# How a nanobody fits an archaeal EF1B exchange domain

The starting design is a 122-residue nanobody that sits against the strands and an adjoining loop of its target, an archaeal protein containing the guanine nucleotide exchange domain of translation elongation factor EF1B beta/delta.

Target sequence: MGKVLTRLKVFPEEGTDLNELLERVKSVPGNNTAKIEDYVFGVKIIIASFVCEDSAAHDFEEEVKKVPGVSEVQVEEVGLIT

Starting nanobody: QVQLVESGGGSVQAGGSLRLSCAASGSDFADLPIGWYRQAPGKQRELVAAIFPNGFTNYADFVKGRFTISRDNAKNTVYLQMNSLKPEDTAVYYCKALEVGSRGYYGGEEYWGQGTQVTVSS

Structure prediction before any mutation:
């Protein structure tokens, strides 16, 4: 029985308070880590990881995309971490 | 290898508009984040606007509301619509493309165009 890690780049909507968005992302069930990072072209994003059981498929990309203040989501990595 | 060609520069009076184009070739355009920079004489090159493959955009504070960046993947082109131009917008405008690195940040090559002159007279 294994665990799956999903790591996402979370792009905020313009005008969104990043600290408030970070807390909303952390509230998504399965959140493992989340932090604000400097990206490229002067952009700040949230890098967030999520863990679920292998047997309990989650689409964290779609779940996080529904979070208020999220403009776009990009999957960085998906893998087993047992 | 990516090649970038800027066009659309020129001279306008204050309050006028220009649309800059950055045509890309030599790679999968849909995967490239592309940004516009500008450099006035004696100044450092500074970010103006950027657009990412997922549609996300970022603008420098000084541009707020006056410029709009967009992309047309069918034409492999990024546009910068510049409205309400001011004399301080006078600069050479460059487009920059970044290849995506394997770990979610750009550890790949950066590419610059040759630049296009924008001159705004009062």
């Amino acid at each position: 029985m294994g665990k799956v890690l999903t790591r996402l780049k979370v792009f905020p909507e313009e005008g969104t308070d990043l600290n408030e968005l970070l807390e909303r992302v952390k509230s998504v069930p399965g959140n493992n880590t989340a932090k604000i990072e400097d990206y490229v072209f002067g952009v700040k994003i949230i890098i967030a990881s999520f863990v679920c059981e292998d047997s309990a498929a989650h689409d964290f990309e779609e779940e996080v995309k529904k979070v208020p203040g999220v403009s776009e989501v990009q999957v960085e990595e998906v893998g087993l971490i047992t | 290898q990516v090649q970038l060609v800027e066009s659309g520069g020129g001279s306008v009076q204050a309050g006028g508009s220009l649309r800059l184009s950055c045509a890309a070739s030599g790679s999968d355009f849909a995967d490239l984040p592309i940004g516009w920079y500008r450099q006035a004489p004696g100044k450092q090159r500074e970010l103006v606007a950027a657009i990412f493959p997922n549609g996300f955009t970022n603008y420098a504070d000084f541009v707020k509301g006056r410029f709009t960046i967009s992309r047309d993947n069918a034409k492999n082109t990024v546009y910068l619509q510049m409205n309400s131009l001011k004399p301080e917008d006078t600069a050479v405008y460059y487009c920059k493309a970044l290849e995506v690195g394997s770990r979610g940040y750009y550890g790949g090559e950066e590419y610059w165009g040759q630049g296009t002159q924008v001159t705004v007279s009062s």

Numbering is sequential along each chain and follows no antibody scheme. Every structure and effect on binding here comes from computational prediction, with nothing measured.

The target's loop residue F41 nestles among binder residues P33 of CDR1, Y37 and L47 of the framework, A50 and F52 of CDR2, and K96 and L98 of CDR3. Binder N58 hydrogen-bonds to its backbone. CDR2 also extends over the target's strands through F52, N54 and F56, while binder Y106 rests against target Y39.

Each variant is made from, and compared with, the best design so far, which I call the reference.

## The pocket around target F41 and its rim

The first variant combines F52R and F56I in CDR2. Binder F52 lies against target F11, Y39, V40, F41 and V43, and binder F56 against target F11, P12 and V43. The pair is predicted to weaken binding, and no reliable pose emerges. Removing both rings and bringing a charge to a largely nonpolar surface is a plausible cause, though the mutations cannot be judged separately.

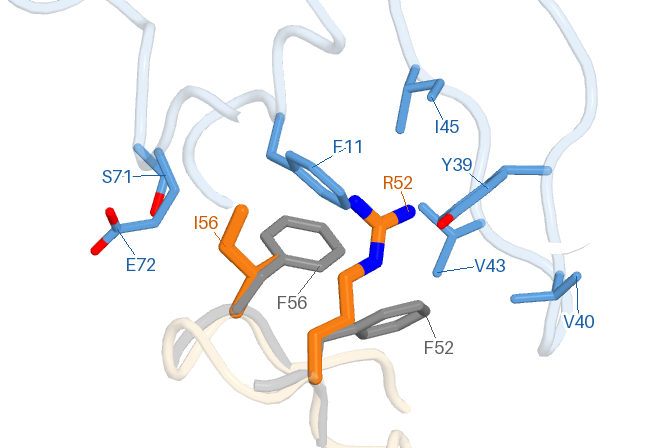
F52R and F56I overlaid on the reference pose near target F11, Y39 and V43, with old side chains gray, new ones orange and target residues blue. Only one of the repeated predictions is pictured each time, with dashes for its possible hydrogen bonds; the description keeps to bonds found in a majority of the models.

Next come P33N and G104Q. Binder P33 contacts target F41, whereas G104 in CDR3 only grazes target K9 and E76. This combination is predicted to be damaging. The nanobody cannot be placed with confidence, so there are no contacts to show which mutation is responsible.

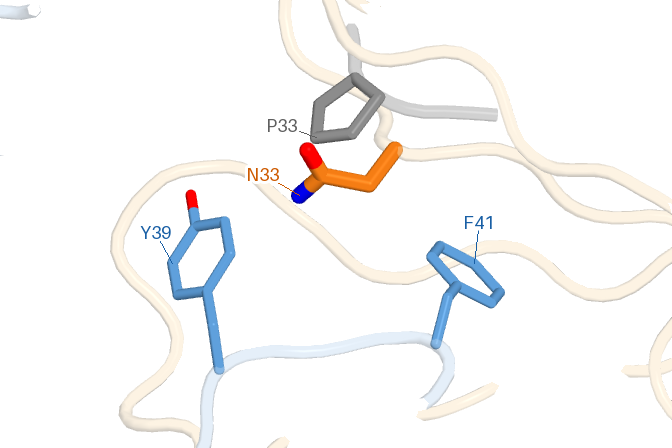
P33N beside target Y39 and F41.

G104V changes only that glycine at the fringe of target K9 and E76. It is predicted to be tolerated, without a gain, and the reference stays. The valine just brushes E76, and binder F52 loses contact with target F11. Position 104 probably lies too far out for a nonpolar group to bury much surface.

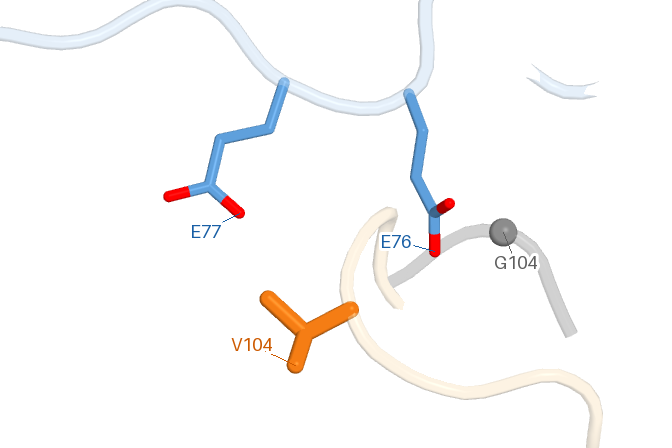
G104V near target E76 and E77, with the earlier binder overlaid on the new pose.

P33R and K96N together replace two binder residues that touch target F41. The prediction is weaker binding, with no dependable pose. Arginine may be too large at 33, or asparagine too short to replace the lysine's hydrocarbon stem against the ring.

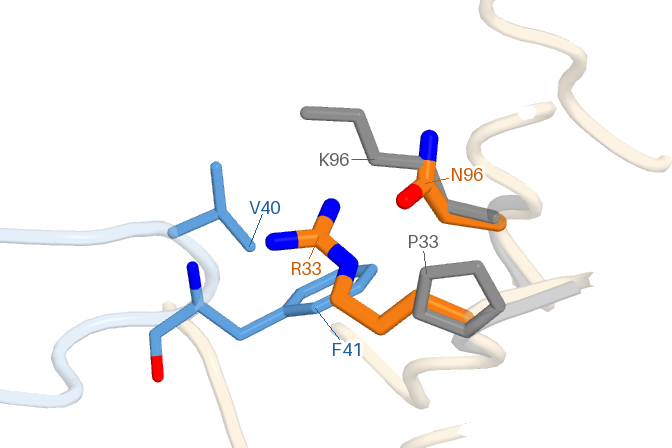
P33R and K96N overlaid on the reference pose, with target V40 and F41.

Another variant pairs I34Y with F52T. Binder I34 has only a glancing contact with target F41, while F52 spans target F11 and the Y39 to V43 segment. The mutations are predicted to be damaging, and the pose is uncertain. Threonine probably covers too little of that patch, although a bulky tyrosine at 34 could also disturb the nanobody itself.

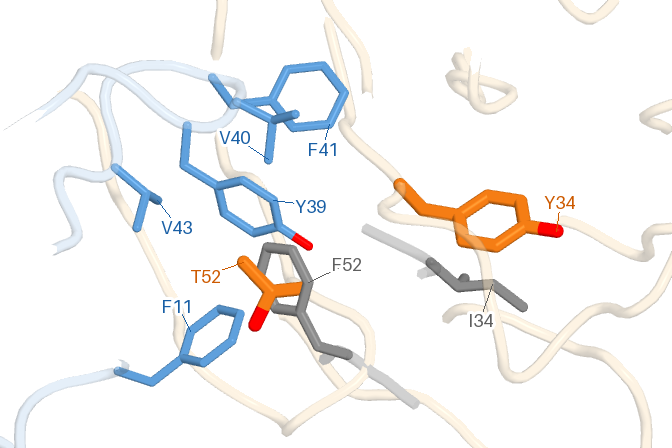
I34Y and F52T with target F11, Y39, V40, F41 and V43.

G35V adds a branched side chain where the binder's glycine just reaches target F41. Binding is predicted to weaken. No trustworthy pose is available, but a reasonable inference is that glycine leaves room for the target's ring and valine takes it away.

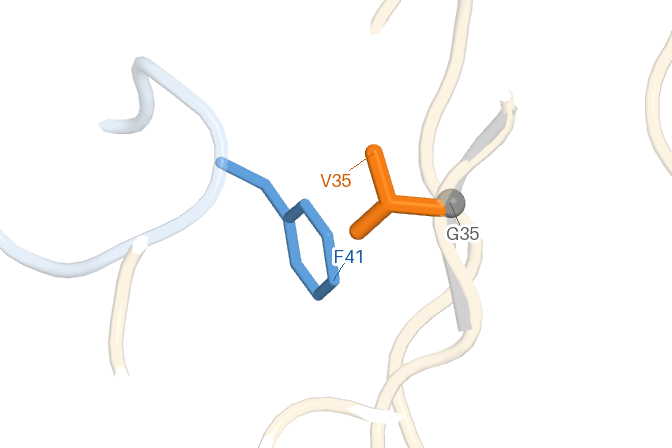
G35V overlaid on the reference pose beside target F41.

P33N now appears alone, replacing the proline that lines the pocket for target F41. It too is predicted to be damaging, again without a settled pose, so it needs no help from G104Q to do harm. The amide may give up the proline's nonpolar contact without gaining enough in return.

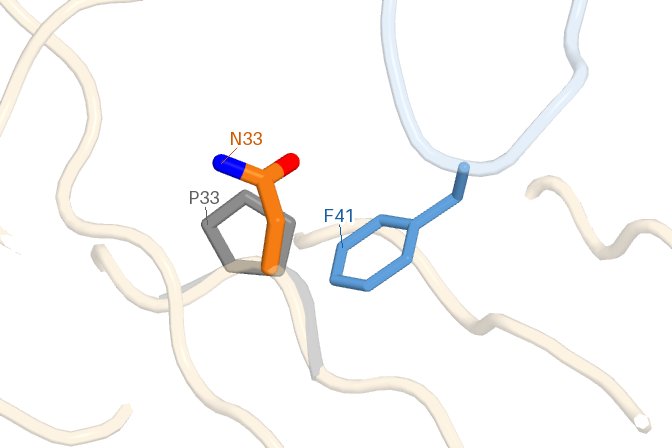
P33N overlaid on the reference pose next to target F41.

F52L removes the binder's ring from among target F11, Y39, V40, F41 and V43. The mutation is predicted to be tolerated, but brings no improvement and is not kept. Leucine holds on to F11 and Y39 only, and binder F56 loses target F11. In this background, a smaller hydrophobic group apparently suffices.

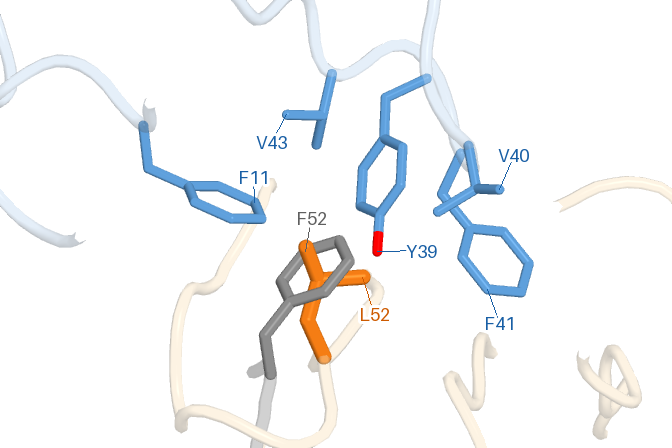
F52L among target F11, Y39, V40, F41 and V43.

With P33L, a larger nonpolar residue replaces the binder's proline beside target F41. This is predicted to weaken binding and leaves the placement unresolved. Hydrophobicity alone does not seem to satisfy this position.

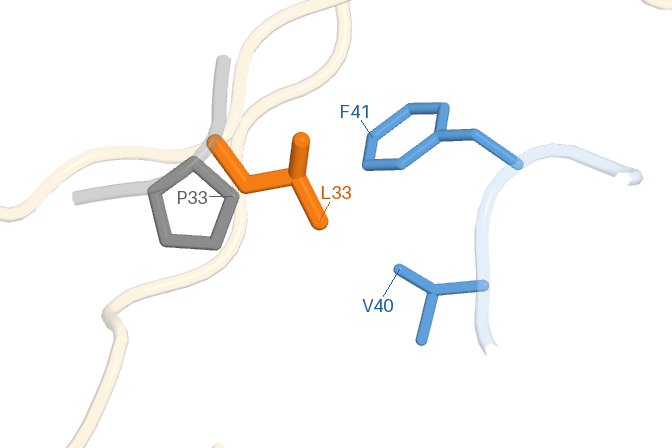
P33L with target V40 and F41.

F52S puts a small polar residue in place of the ring that bridges target F11 and the F41 loop. The predicted effect is damaging, and no convincing pose is found. Set beside leucine, serine suggests that position 52 needs substantial nonpolar bulk.

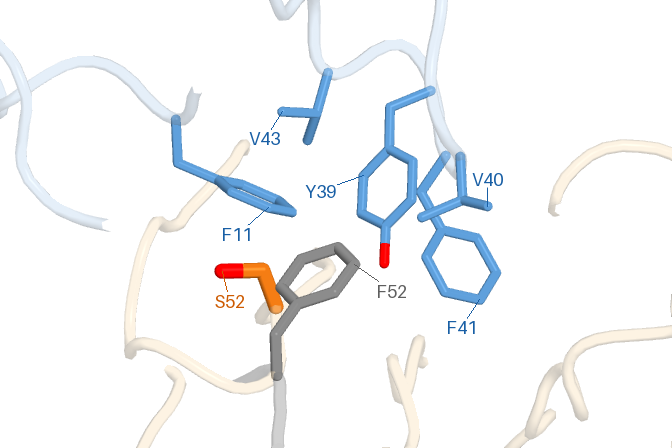
F52S facing target F11, Y39, V40, F41 and V43.

G104S adds a hydroxyl-bearing side chain where the binder skims target K9 and E76. Predicted binding is about unchanged, though the pose is too doubtful to assign contacts. The starting design remains the reference.

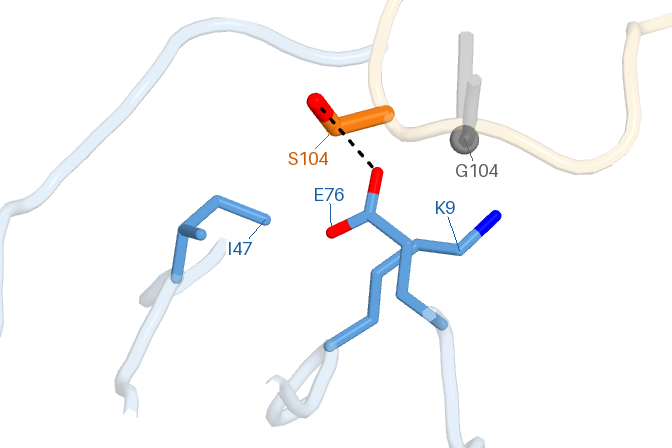
G104S near target K9, I47 and E76.

## The strand face and the CDR3 side

N54V alters a CDR2 asparagine that rests against target E72. It is predicted to strengthen binding, and the variant becomes the reference. Valine keeps E72 and adds target F11 and Q74, while binder F56 picks up target S71 and E72. Glutamate and glutamine have hydrocarbon stems beneath their polar tips, and together with the F11 ring these probably make a good seat for a small nonpolar group.

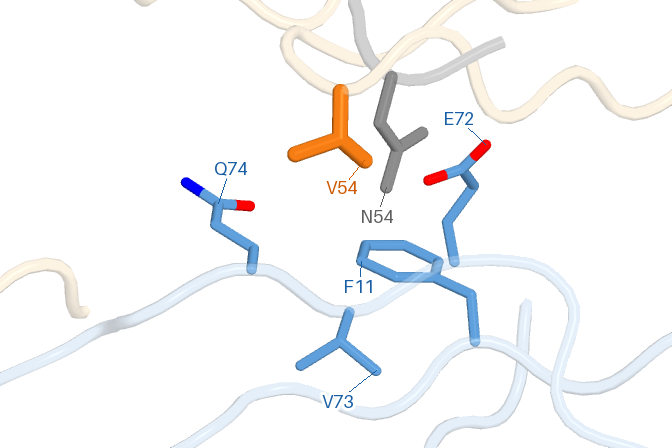
N54V with target F11, E72, V73 and Q74.

In CDR3, L98I changes the branching of a side chain that touches target V40 and F41. The mutation is predicted to be advantageous and is carried forward. Isoleucine has the same partners, but binder P33 now reaches target V40 and binder Y105 meets target I47. The benefit may therefore come from how the surrounding loops settle.

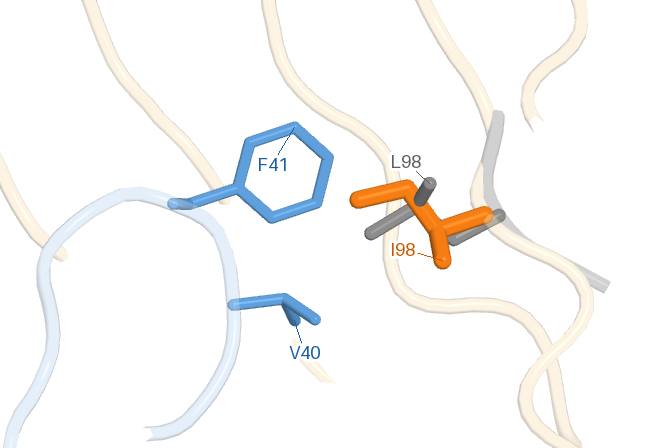
L98I against target V40 and F41.

## CDR1 and CDR2 along target Y39 to V43

P33D and R103H arrive together. Binder P33 contacts target V40 and F41 at this stage, and R103 makes only slight contact with target E76. Binding is predicted to strengthen, so both mutations join the reference. D33 keeps the proline's partners and also lies against target Y39 and hydrogen-bonds to it, while H103 has no persistent target contact. A carboxylate is a good acceptor for a tyrosine hydroxyl, which could explain the contrast with neutral asparagine. However, asparagine was tested in an earlier background, and R103H may contribute here.

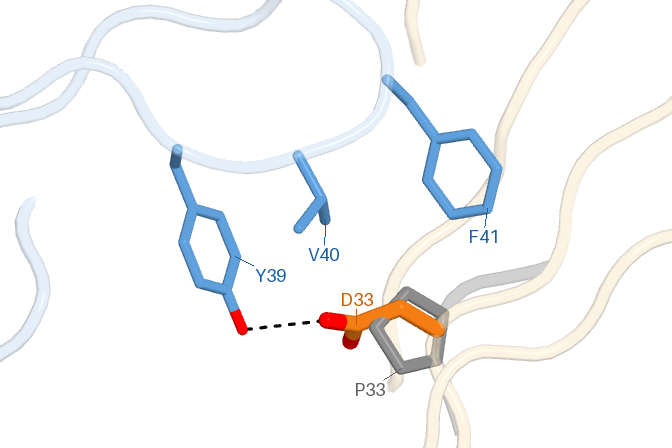
P33D alongside target Y39, V40 and F41.

G35Q and A50S alter two small binder residues at target F41, which G35 grazes and A50 contacts directly. The pair is predicted to be severely damaging, and no credible pose remains. Glutamine may crowd the pocket, as suspected for valine, and serine may make its lining too polar.

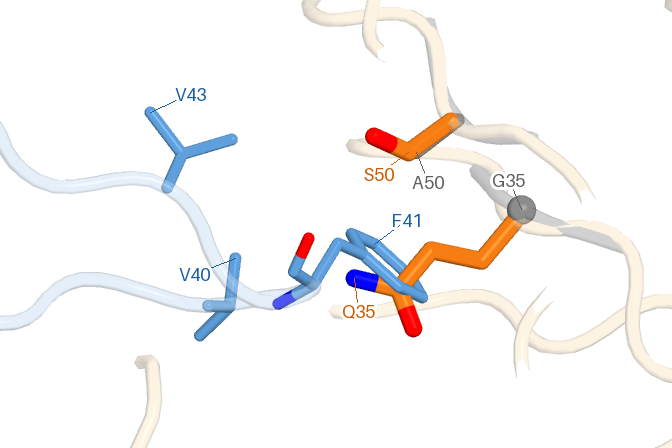
G35Q and A50S overlaid on the reference pose, with target V40, F41 and V43.

F52L is tried on the updated reference, where the ring still touches target F11, Y39, V40, F41 and V43. This time it is predicted to weaken binding greatly. Leucine again retains just F11 and Y39, and binder F56 loses target E72. The local losses match those tolerated earlier, so the contacts do not fully explain the difference. Perhaps the remodelled interface depends more on the ring to position its neighbours.

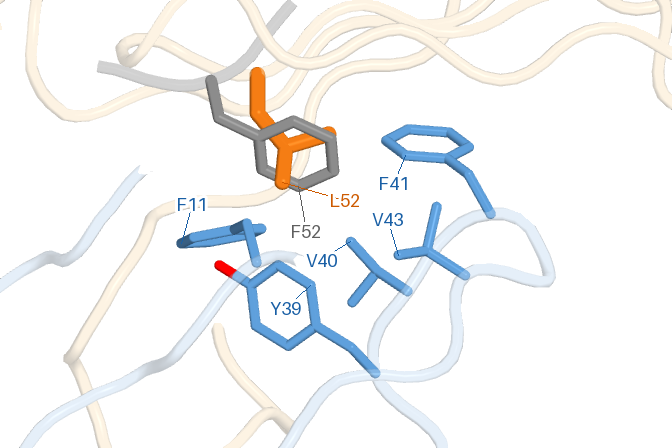
F52L with target F11, Y39, V40, F41 and V43.

D33F replaces the binder's aspartate, which hydrogen-bonds to target Y39 and touches V40 and F41. The result is a large predicted weakening of binding. Phenylalanine contacts the same residues but cannot form that hydrogen bond, and the bond from binder N58 to the target F41 backbone disappears too. Binder F56 trades target S71 and E72 for P12. This supports a specific polar role for D33, although the added bulk may also shift CDR2.

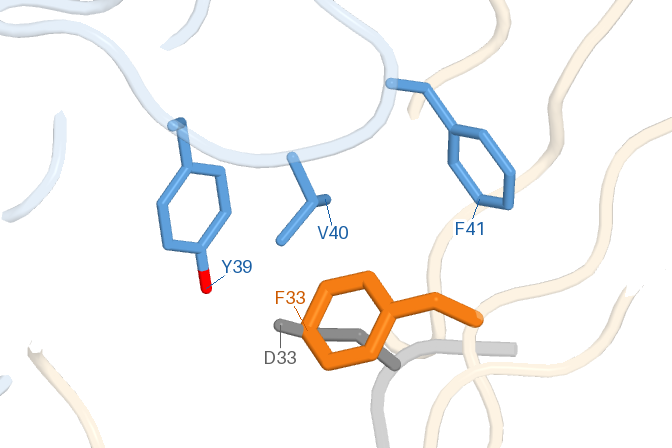
D33F next to target Y39, V40 and F41.

## CDR2 near target F11 and P12

I34T is combined with F56Y. Binder I34 lightly brushes target F41, and F56 lies against target F11, V43, S71 and E72. The combination is predicted to be advantageous, and both mutations are kept. T34 stays marginal to the interface, while Y56 preserves the ring's contacts, adds target P12 and hydrogen-bonds to its backbone. The new hydroxyl is an attractive explanation, but no variant separates it from an indirect effect of I34T.

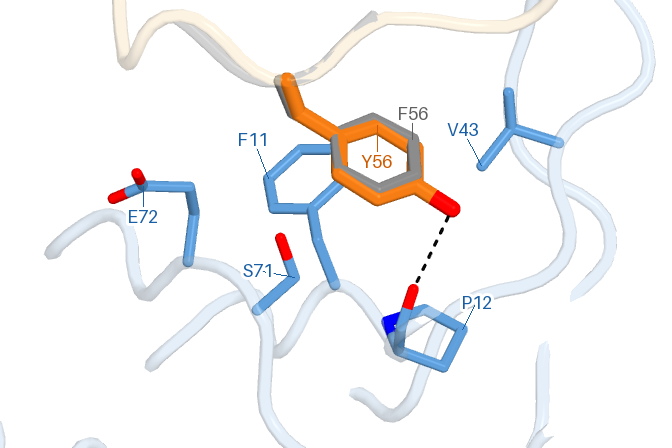
F56Y among target F11, P12, V43, S71 and E72.

With T34 and Y56 in place, F52L again replaces the ring spanning target F11, Y39, V40, F41 and V43. It is predicted to be strongly damaging, so F52 stays. Leucine once more reaches only F11 and Y39, and the latest mutations apparently cannot make up for its lost hold on the loop.

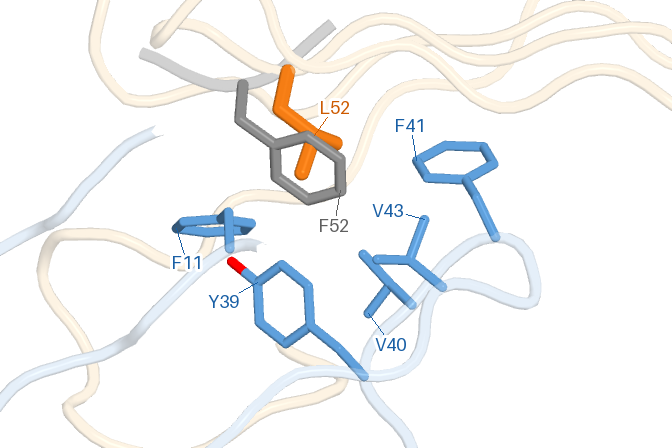
F52L beside target F11, Y39, V40, F41 and V43.

## The whole interface

The best design carries P33D, I34T, N54V, F56Y, L98I and R103H. It is predicted to bind far better than the starting nanobody, and its interface is modelled with confidence.

Final nanobody: QVQLVESGGGSVQAGGSLRLSCAASGSDFADLDTGWYRQAPGKQRELVAAIFPVGYTNYADFVKGRFTISRDNAKNTVYLQMNSLKPEDTAVYYCKAIEVGSHGYYGGEEYWGQGTQVTVSS

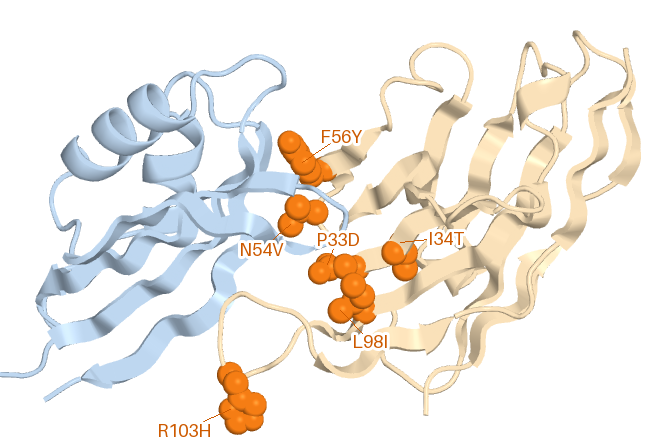
The final complex, with the target pale blue, the binder pale orange and side chains that differ from the start as orange spheres.

The predictions favor a binder that encloses target F41 with nonpolar surface, here supplied by Y37, L47, A50, F52, I98 and probably the stem of K96. Keep binder positions 35 and 50 small, and prefer isoleucine to leucine at 98. Position 52 is best served by phenylalanine, which links the loop to target F11 and Y39, while valine at 54 suits the strand surface at target F11, E72 and Q74.

Around this core, the favored design places hydrogen bonds from binder D33 to target Y39, from Y56 and N58 to the backbones of target P12 and F41 respectively, and from the Y105 backbone to target E76. Binder Y105 also covers target E37 and I47. D33 and Y56 each entered with a partner mutation, so their individual gains are less certain than those of V54 and I98.

The predictions argue against bulk at binder position 35, asparagine or large side chains at 33, and small polar or charged residues at 52. Nothing tried at 104 offers a predicted gain. Avoid leucine at 52 as well: it is predicted to be tolerated in the starting design but very costly once the surrounding interface has changed.